# Substitutions in a minibinder against an Hsp90 activator-like domain

Target sequence: MANDNWVGFAKSPKPDPNLSRLRVEASFDFLLAAEQVFQIVTSAQGLSSWLHKTEKTEVRTSGKIKFLDVAKEFERAVFSLVDIGRRVVINSEIFGEVEISFDKKQQRLDATFTKMVLDADRQELEELFHKCLDDLKTRVGAKS

Starting binder sequence: SEEELREFEELRIILRKYFYRQLLKGKPPYDFENADDPEIREAFKRYKELKRKYGLRGLFFSAN

Computed backbone of the complex, before any changes:
Amino acid sequence: MANDNWVGFAKSPKPDPNLSRLRVEASFDFLLAAEQVFQIVTSAQGLSSWLHKTEKTEVRTSGKIKFLDVAKEFERAVFSLVDIGRRVVINSEIFGEVEISFDKKQQRLDATFTKMVLDADRQELEELFHKCLDDLKTRVGAKS
Amino acid sequence: SEEELREFEELRIILRKYFYRQLLKGKPPYDFENADDPEIREAFKRYKELKRKYGLRGLFFSAN
């Protein structure tokens, strides 16, 4: 039986008309073993070295990521994809979509940040994304 | 009112910029109440008031 007394709250998912896509990407070689690169992009210690201080991760598709020093109402982050040893996609309210893919044979890593942003936020986020990618490059290119 | 809802959007922009700048400096990004900049402290106070008054979503969600 339909509830005909439900009024006025039909939600229409409209994108904010002032949002536009910000995409920052990089491609670089890595010197570590692919298994170590996978740990760098999935483990709490790994993510803390380039993305953000991270308390814990559930390393699986739909697994949760818990960032440190972020209020709970802003820390919704998950792995939207975990392809062990090949590709990881993170979705985060702060960082948008973060995609890391890497090729063991070619020792090549591709990383992309994609987020719908307001013009007012674009410069700061672009700077932040570039900083994260520079840190990732250093982390996977360094001998440890 | 529409004026207060527009004000809330402007406050969100101010606070998000502070948040990103703190992240870039490696500092805790959510300490708005103790920010060195009094404009940030005042913006956060007003933001909380309007968010509570209208039941609005947080800093990274659009109110539109």

The target is the Activator of Hsp90 ATPase homologue 1/2-like C-terminal domain-containing protein from an Actinomycetes bacterium, and the design is a 64-residue minibinder. Structures and outcomes alike are computed, not measured: each effect comes from comparing predicted interfaces.

The binder's first helix lies along a helical stretch of the target that mixes acidic residues (Asp121, Glu124, Glu127) with nonpolar ones (Ala120, Leu125, Leu128). The binder's loops reach target loop residues, including Asp16, Val70 and Phe74. Each step makes one substitution in the reference, meaning the best design so far.

## 1. Serine 62 to tyrosine

Carrying serine 62 to tyrosine, the binder forms a predicted interaction with the target that is stronger than that of the starting design.

Binder Ser62, in the loop near the C terminus, hydrogen-bonds to target Asp16. Tyrosine instead lies against target Leu19, Val117 and Leu118, a nonpolar patch that plausibly suits a broad ring. The pose shifts as well, bringing binder Ile13 to target Leu118 and binder Lys51 into a salt bridge with target Glu73. Tyr62 is carried forward.

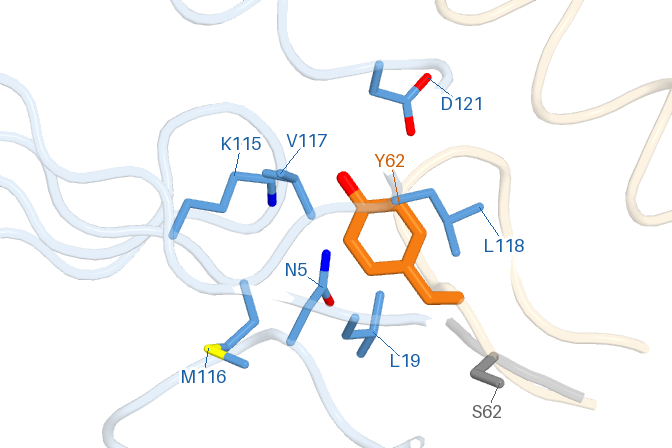
Serine 62 to tyrosine, with the old side chain gray, the new one orange, and target residues including Leu19, Val117 and Leu118 blue. Only one of the repeated predictions is pictured each time, with dashes for its possible hydrogen bonds; the description keeps to bonds found in a majority of the models.

## 2. Arginine 16 to asparagine

Predicted affinity for arginine 16 to asparagine: severely compromised.

Arg16, in the binder's first helix, forms a salt bridge with target Asp121. Asparagine is shorter and neutral, and the variant cannot be placed reliably on the target. Loss of the charge pair is the likely cause, though there are no trustworthy new contacts to inspect. Arg16 stays.

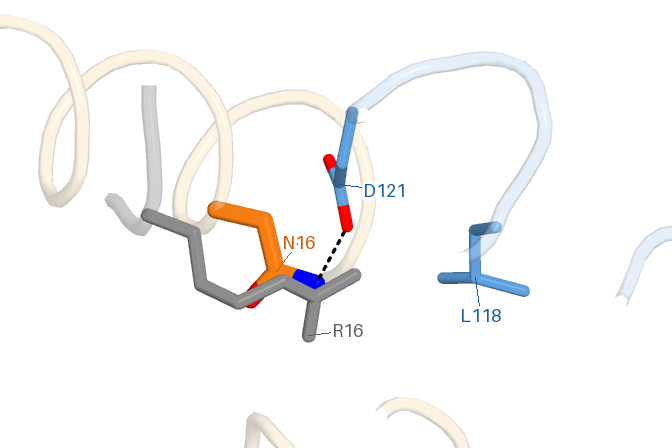
Arginine 16 to asparagine, with target Leu118 and Asp121.

## 3. Tyrosine 30 to phenylalanine

Variant: tyrosine 30 to phenylalanine. Outcome: binder predicted to be looser than the reference.

At this binder loop position, either ring touches target Asp69, Val70 and Phe74. Only the hydroxyl is removed, yet elsewhere the salt bridge from binder Lys51 to target Glu73 disappears. The effect may be indirect, since the local contacts do not explain it. Tyr30 stays.

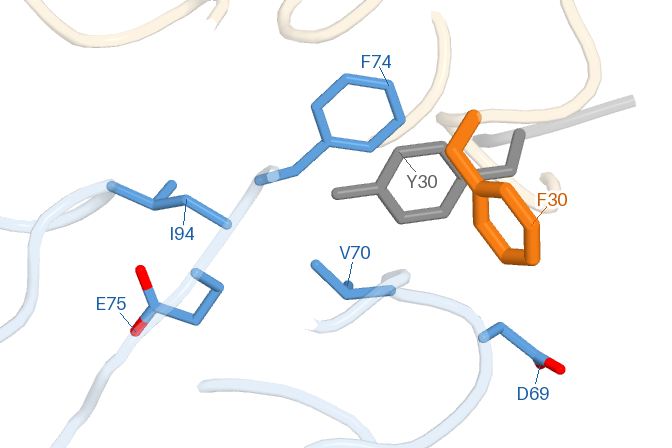
Tyrosine 30 to phenylalanine, with target residues including Asp69, Val70 and Phe74.

## 4. Isoleucine 13 to alanine

Change: isoleucine 13 to alanine. Modelled effect on the binder's hold on the target: looser.

Ile13, in the binder's first helix, rests against target Leu118 and Ala120, whereas alanine keeps no consistent contact. Binder Lys17 also stops packing against target Ala120, and binder Arg21 switches its salt bridge from target Glu124 to Glu127. A methyl group is probably too short to reach this nonpolar surface. Ile13 stays.

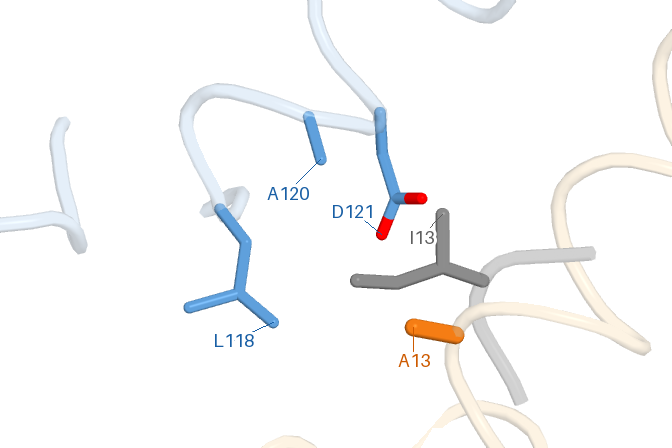
Isoleucine 13 to alanine, with target Leu118, Ala120 and Asp121.

## 5. Leucine 24 to isoleucine

Carrying leucine 24 to isoleucine, the binder is predicted to bind better than the reference.

Leu24, late in the binder's first helix, touches target Glu127, Leu128 and Lys131. Isoleucine keeps the contacts with Glu127 and Leu128 but no longer reaches Lys131. Branching closer to the backbone may fit this surface more neatly, although no new contact accounts for the gain. Ile24 joins Tyr62 in the reference.

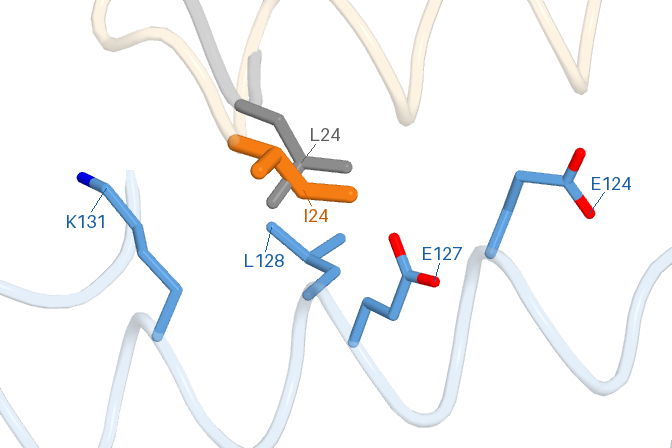
Leucine 24 to isoleucine, with target Glu124, Glu127, Leu128 and Lys131.

## 6. Tyrosine 20 to isoleucine

With tyrosine 20 to isoleucine, the computed interaction is weaker than that of the reference.

Tyr20 extends from the binder's first helix across target Asp121, Glu124 and Leu125. Isoleucine trades the Asp121 contact for one with target Leu128. Elsewhere, binder Arg16, Pro29 and Tyr30 gain packing against target Asp121, Val70 and Ala71, respectively, while binder Ile13, Lys17 and Phe60 lose it against target Leu118, Ala120 and Ile94. A short, branched side chain may seat the helix less well here. Tyr20 stays.

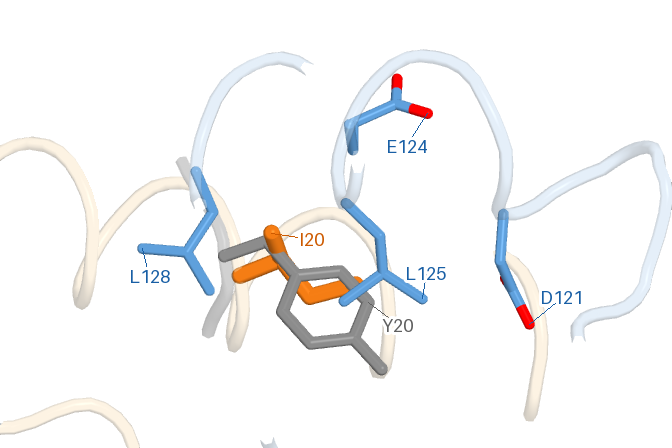
Tyrosine 20 to isoleucine, with target Asp121, Glu124, Leu125 and Leu128.

## 7. Tyrosine 47 to phenylalanine

Predicted affinity for tyrosine 47 to phenylalanine: essentially unaltered.

Tyr47, in the binder's second helix, only grazes target Glu73, and phenylalanine has no lasting partner. The binder settles differently: among other changes, its Phe60 moves from target Ile94 to Trp6, its Tyr30 reaches target Ala71, and its Ile13 leaves target Leu118. The hydroxyl appears to matter little in this reference, or the exchanges cancel. The substitution is not kept.

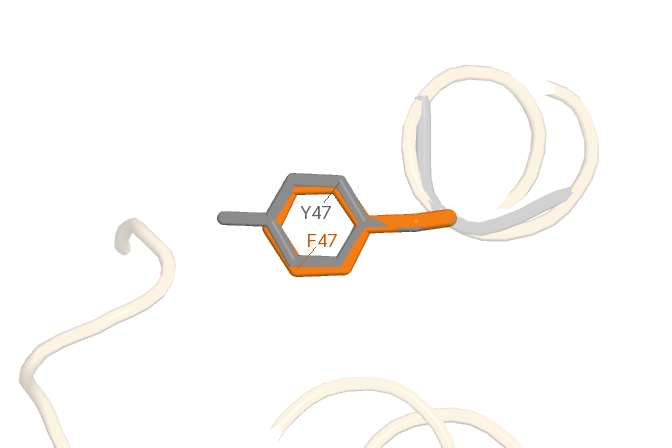
Tyrosine 47 to phenylalanine, with the old binder overlaid on the new pose and no target residue near enough to draw.

## 8. Lysine 51 to arginine

Variant: lysine 51 to arginine. Outcome: binder expected to be looser than the reference.

Lys51, in the binder's second helix, makes only marginal contact with target Glu73 in this reference, and arginine holds no steady contact despite its equal charge. Binder Arg16 gains packing against target Asp121, but binder Ile13, Phe60 and Tyr62 part from target Leu118, Ile94 and Val117, respectively. These nonpolar losses may contribute, though their link to the substitution is unclear. Lys51 stays.

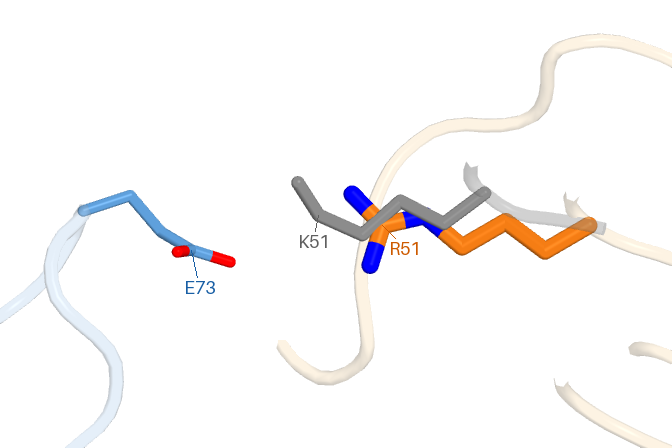
Lysine 51 to arginine, with target Glu73.

## 9. Tyrosine 20 to arginine

Change: tyrosine 20 to arginine. Predicted effect on the binder's hold: far looser.

The ring spanning target Asp121, Glu124 and Leu125 is removed, and no dependable binding arrangement emerges. The nearby acids might seem to invite a positive charge, but the position also faces leucine. Partly burying a charge there probably costs more than ion pairing can return. Tyr20 stays.

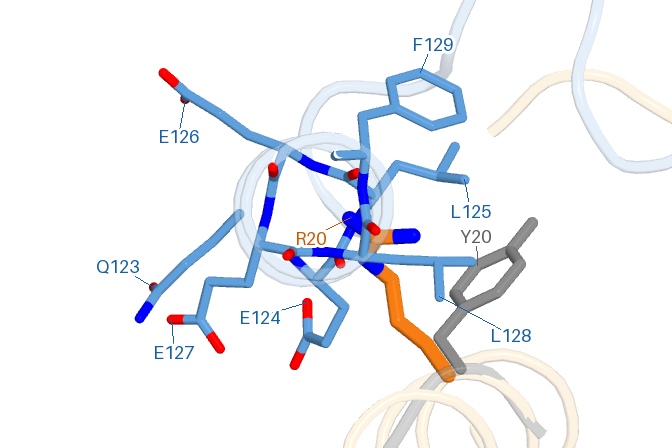
Tyrosine 20 to arginine, overlaid on the earlier design's pose, with target residues including Glu124, Leu125 and Leu128.

## 10. Isoleucine 13 to leucine

Carrying isoleucine 13 to leucine, the binder is modelled to bind much like the reference.

Leucine retains target Ala120 and gives up Leu118, while binder Lys17 loses its packing against Ala120. Alanine in step 4 shares both losses but also fails to reach Ala120 itself, suggesting that enough nonpolar bulk to cover that target residue is what counts. The reference keeps Ile13.

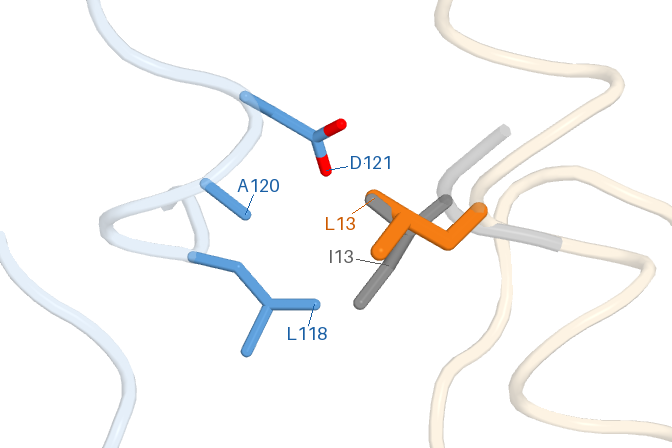
Isoleucine 13 to leucine, with target Leu118, Ala120 and Asp121.

## 11. Phenylalanine 61 to serine

With phenylalanine 61 to serine, the predicted interaction is weaker than that of the reference.

Phe61, in the binder's C-terminal loop, leans on target Glu93, while the small, polar serine finds no stable contact. The pose changes: binder Ile13, Lys17 and Phe60 lose packing, and binder Arg16 and Tyr30 gain some. Similar exchanges occur without penalty in step 7, so the missing ring is the likelier cause. Phe61 stays.

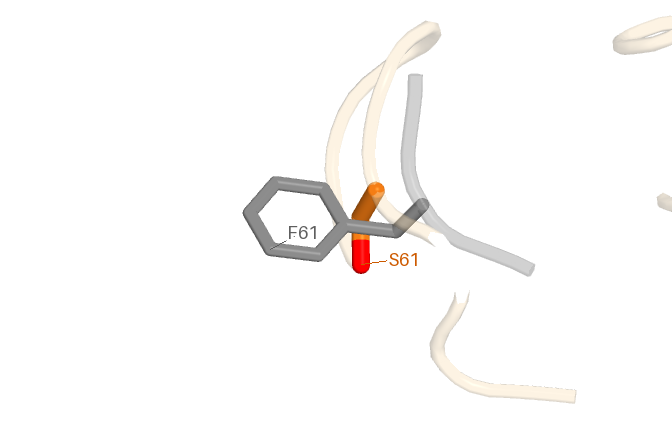
Phenylalanine 61 to serine, with the old binder overlaid on the new pose and no target residue within drawing range.

## 12. Tyrosine 20 to methionine

Computed affinity for tyrosine 20 to methionine: about the same.

Methionine covers target Asp121, Glu124 and Leu125, as tyrosine does. Binder Arg16 gains packing against target Asp121, while binder Ile13 and Tyr62 lose target Leu118 and Val117, respectively. Set beside isoleucine and arginine, this suggests that position 20 needs reach without charge, and that a ring is optional. The reference keeps Tyr20.

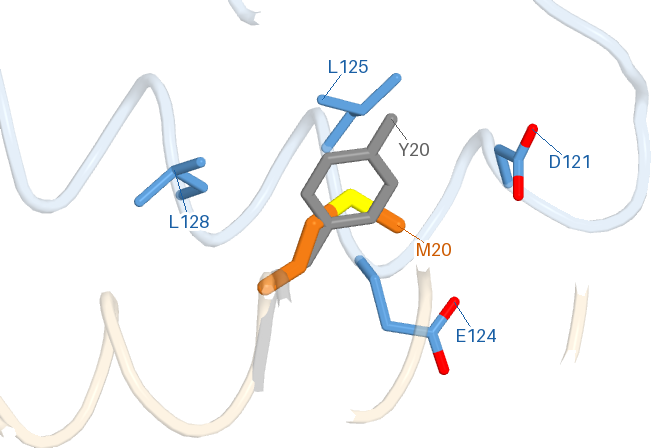
Tyrosine 20 to methionine, with target Asp121, Glu124, Leu125 and Leu128.

## 13. Arginine 16 to alanine

Variant: arginine 16 to alanine. Outcome: binder predicted to be far looser than the reference.

The salt bridge to target Asp121 gives way to a glancing contact. As the binder repositions, its Lys17 loses both packing and a hydrogen bond to the backbone of target Ala120, and its Ile13 leaves target Leu118. Binder Arg12 pairs with Asp121 instead and binder Tyr30 reaches target Ala71, without rescuing the design. Together with step 2, this points to a need for a long, positive side chain at position 16 itself. Arg16 stays.

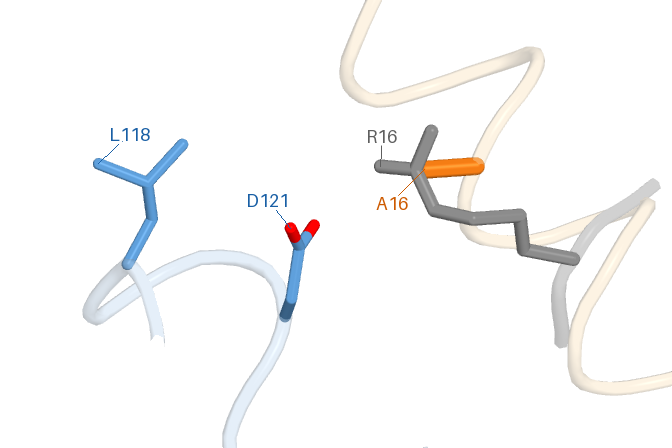
Arginine 16 to alanine, with target Leu118 and Asp121.

## 14. Aspartate 31 to threonine

Change: aspartate 31 to threonine. Modelled effect on the binder's hold: tighter.

Binder loop residue Asp31 has no regular target partner, whereas threonine nestles against target Val70. In the shifted pose, binder Phe32 forms a backbone-to-backbone hydrogen bond with Val70, and binder Phe19 reaches target His52 and Val70. Binder Lys17, Tyr30 and Phe60 give up packing against target Ala120, Val70 and Phe74, respectively.

A neutral, methyl-bearing side chain plausibly suits valine better than a carboxylate does, and may also ease repulsion from target Asp69. Thr31 is carried forward.

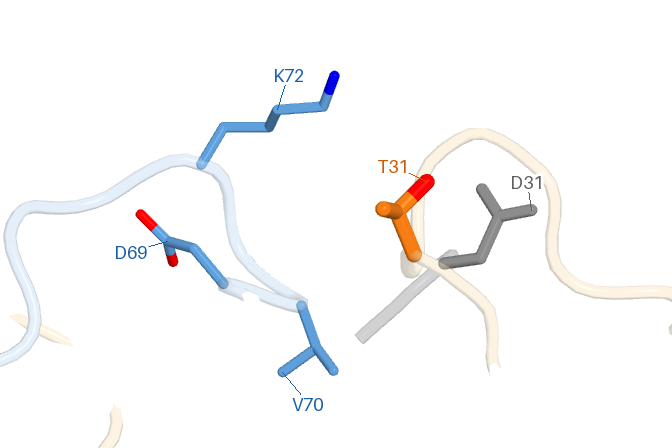
Aspartate 31 to threonine, with the old binder overlaid on the new pose beside target Asp69, Val70 and Lys72.

## 15. Tyrosine 20 to lysine

Carrying tyrosine 20 to lysine, the binder is predicted to bind far worse than the reference.

Tyrosine covers target Asp121, Glu124 and Leu125, but the lysine variant yields no convincing complex. Lysine is long and flexible like the tolerated methionine, so its charge is the probable fault, as with arginine. Tyr20 stays.

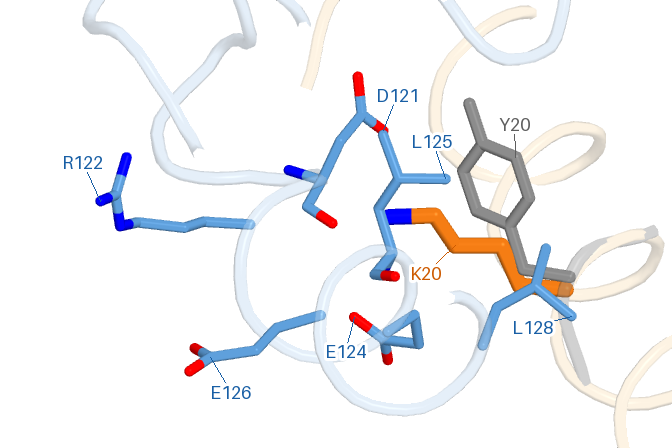
Tyrosine 20 to lysine, overlaid on the earlier design's pose, with target residues including Asp121, Glu124 and Leu125.

## 16. Leucine 23 to methionine

With leucine 23 to methionine, the predicted interaction roughly matches that of the reference.

Leu23, in the binder's first helix, sits against target Phe95 and Leu128. Methionine preserves both and extends to target His52. The added contact brings no clear benefit, perhaps because a more flexible side chain costs more to hold in place. Leu23 stays.

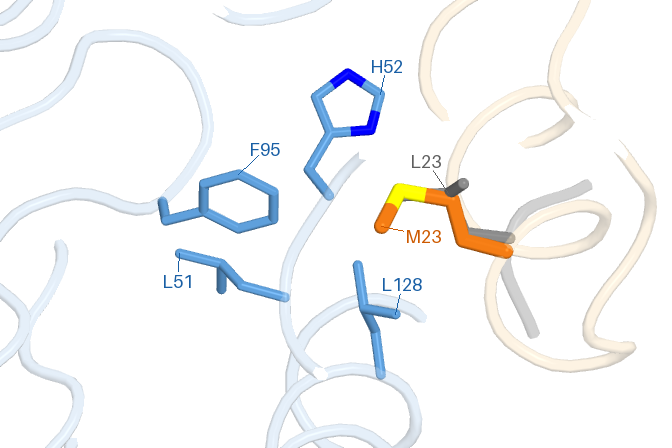
Leucine 23 to methionine, with target Leu51, His52, Phe95 and Leu128.

## The resulting design

The best design is the reference set in step 14, combining serine 62 to tyrosine, leucine 24 to isoleucine and aspartate 31 to threonine. It is predicted to bind far better than the start, and its interface is modelled with confidence.

Final binder sequence: SEEELREFEELRIILRKYFYRQLIKGKPPYTFENADDPEIREAFKRYKELKRKYGLRGLFFYAN

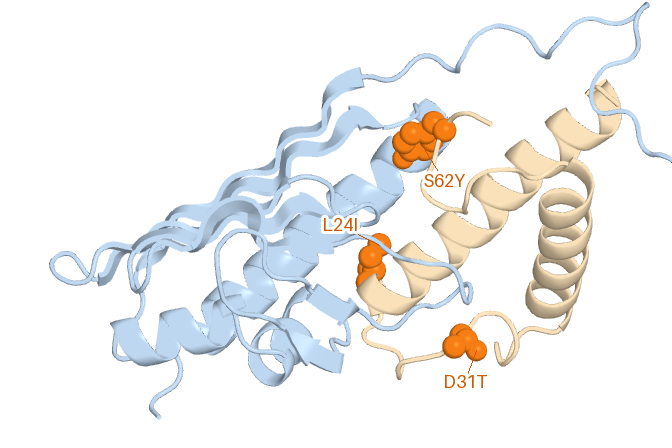
The whole final complex, with the target pale blue, the binder pale orange, and the changed binder side chains Ile24, Thr31 and Tyr62 as orange spheres.

## What this target wants from a binder

The predictions favor a first helix anchored by binder positions 16 and 20. Position 16 calls for arginine opposite target Asp121. Position 20 calls for a long, uncharged side chain, tyrosine or methionine, across target Asp121, Glu124 and Leu125. Nonpolar binder residues flank them: isoleucine or leucine at 13 over target Ala120, leucine or methionine at 23 against target Phe95 and Leu128, and isoleucine at 24 beside target Glu127 and Leu128.

In the binder's loops, the predictions favor threonine at 31 against target Val70, phenylalanine at 61 against target Glu93, and tyrosine at 62 on target Leu19, Val117 and Leu118. In the final model, that tyrosine also hydrogen-bonds to target Asp121. Binder Tyr30 and Lys51 are preferred to phenylalanine and arginine, respectively, for less evident reasons.

The largest predicted penalties come from replacing binder Arg16 with a short, neutral residue and from placing a positive charge at position 20, however acidic its surroundings look. Isoleucine at binder position 20, alanine at 13 and serine at 61 are also best avoided.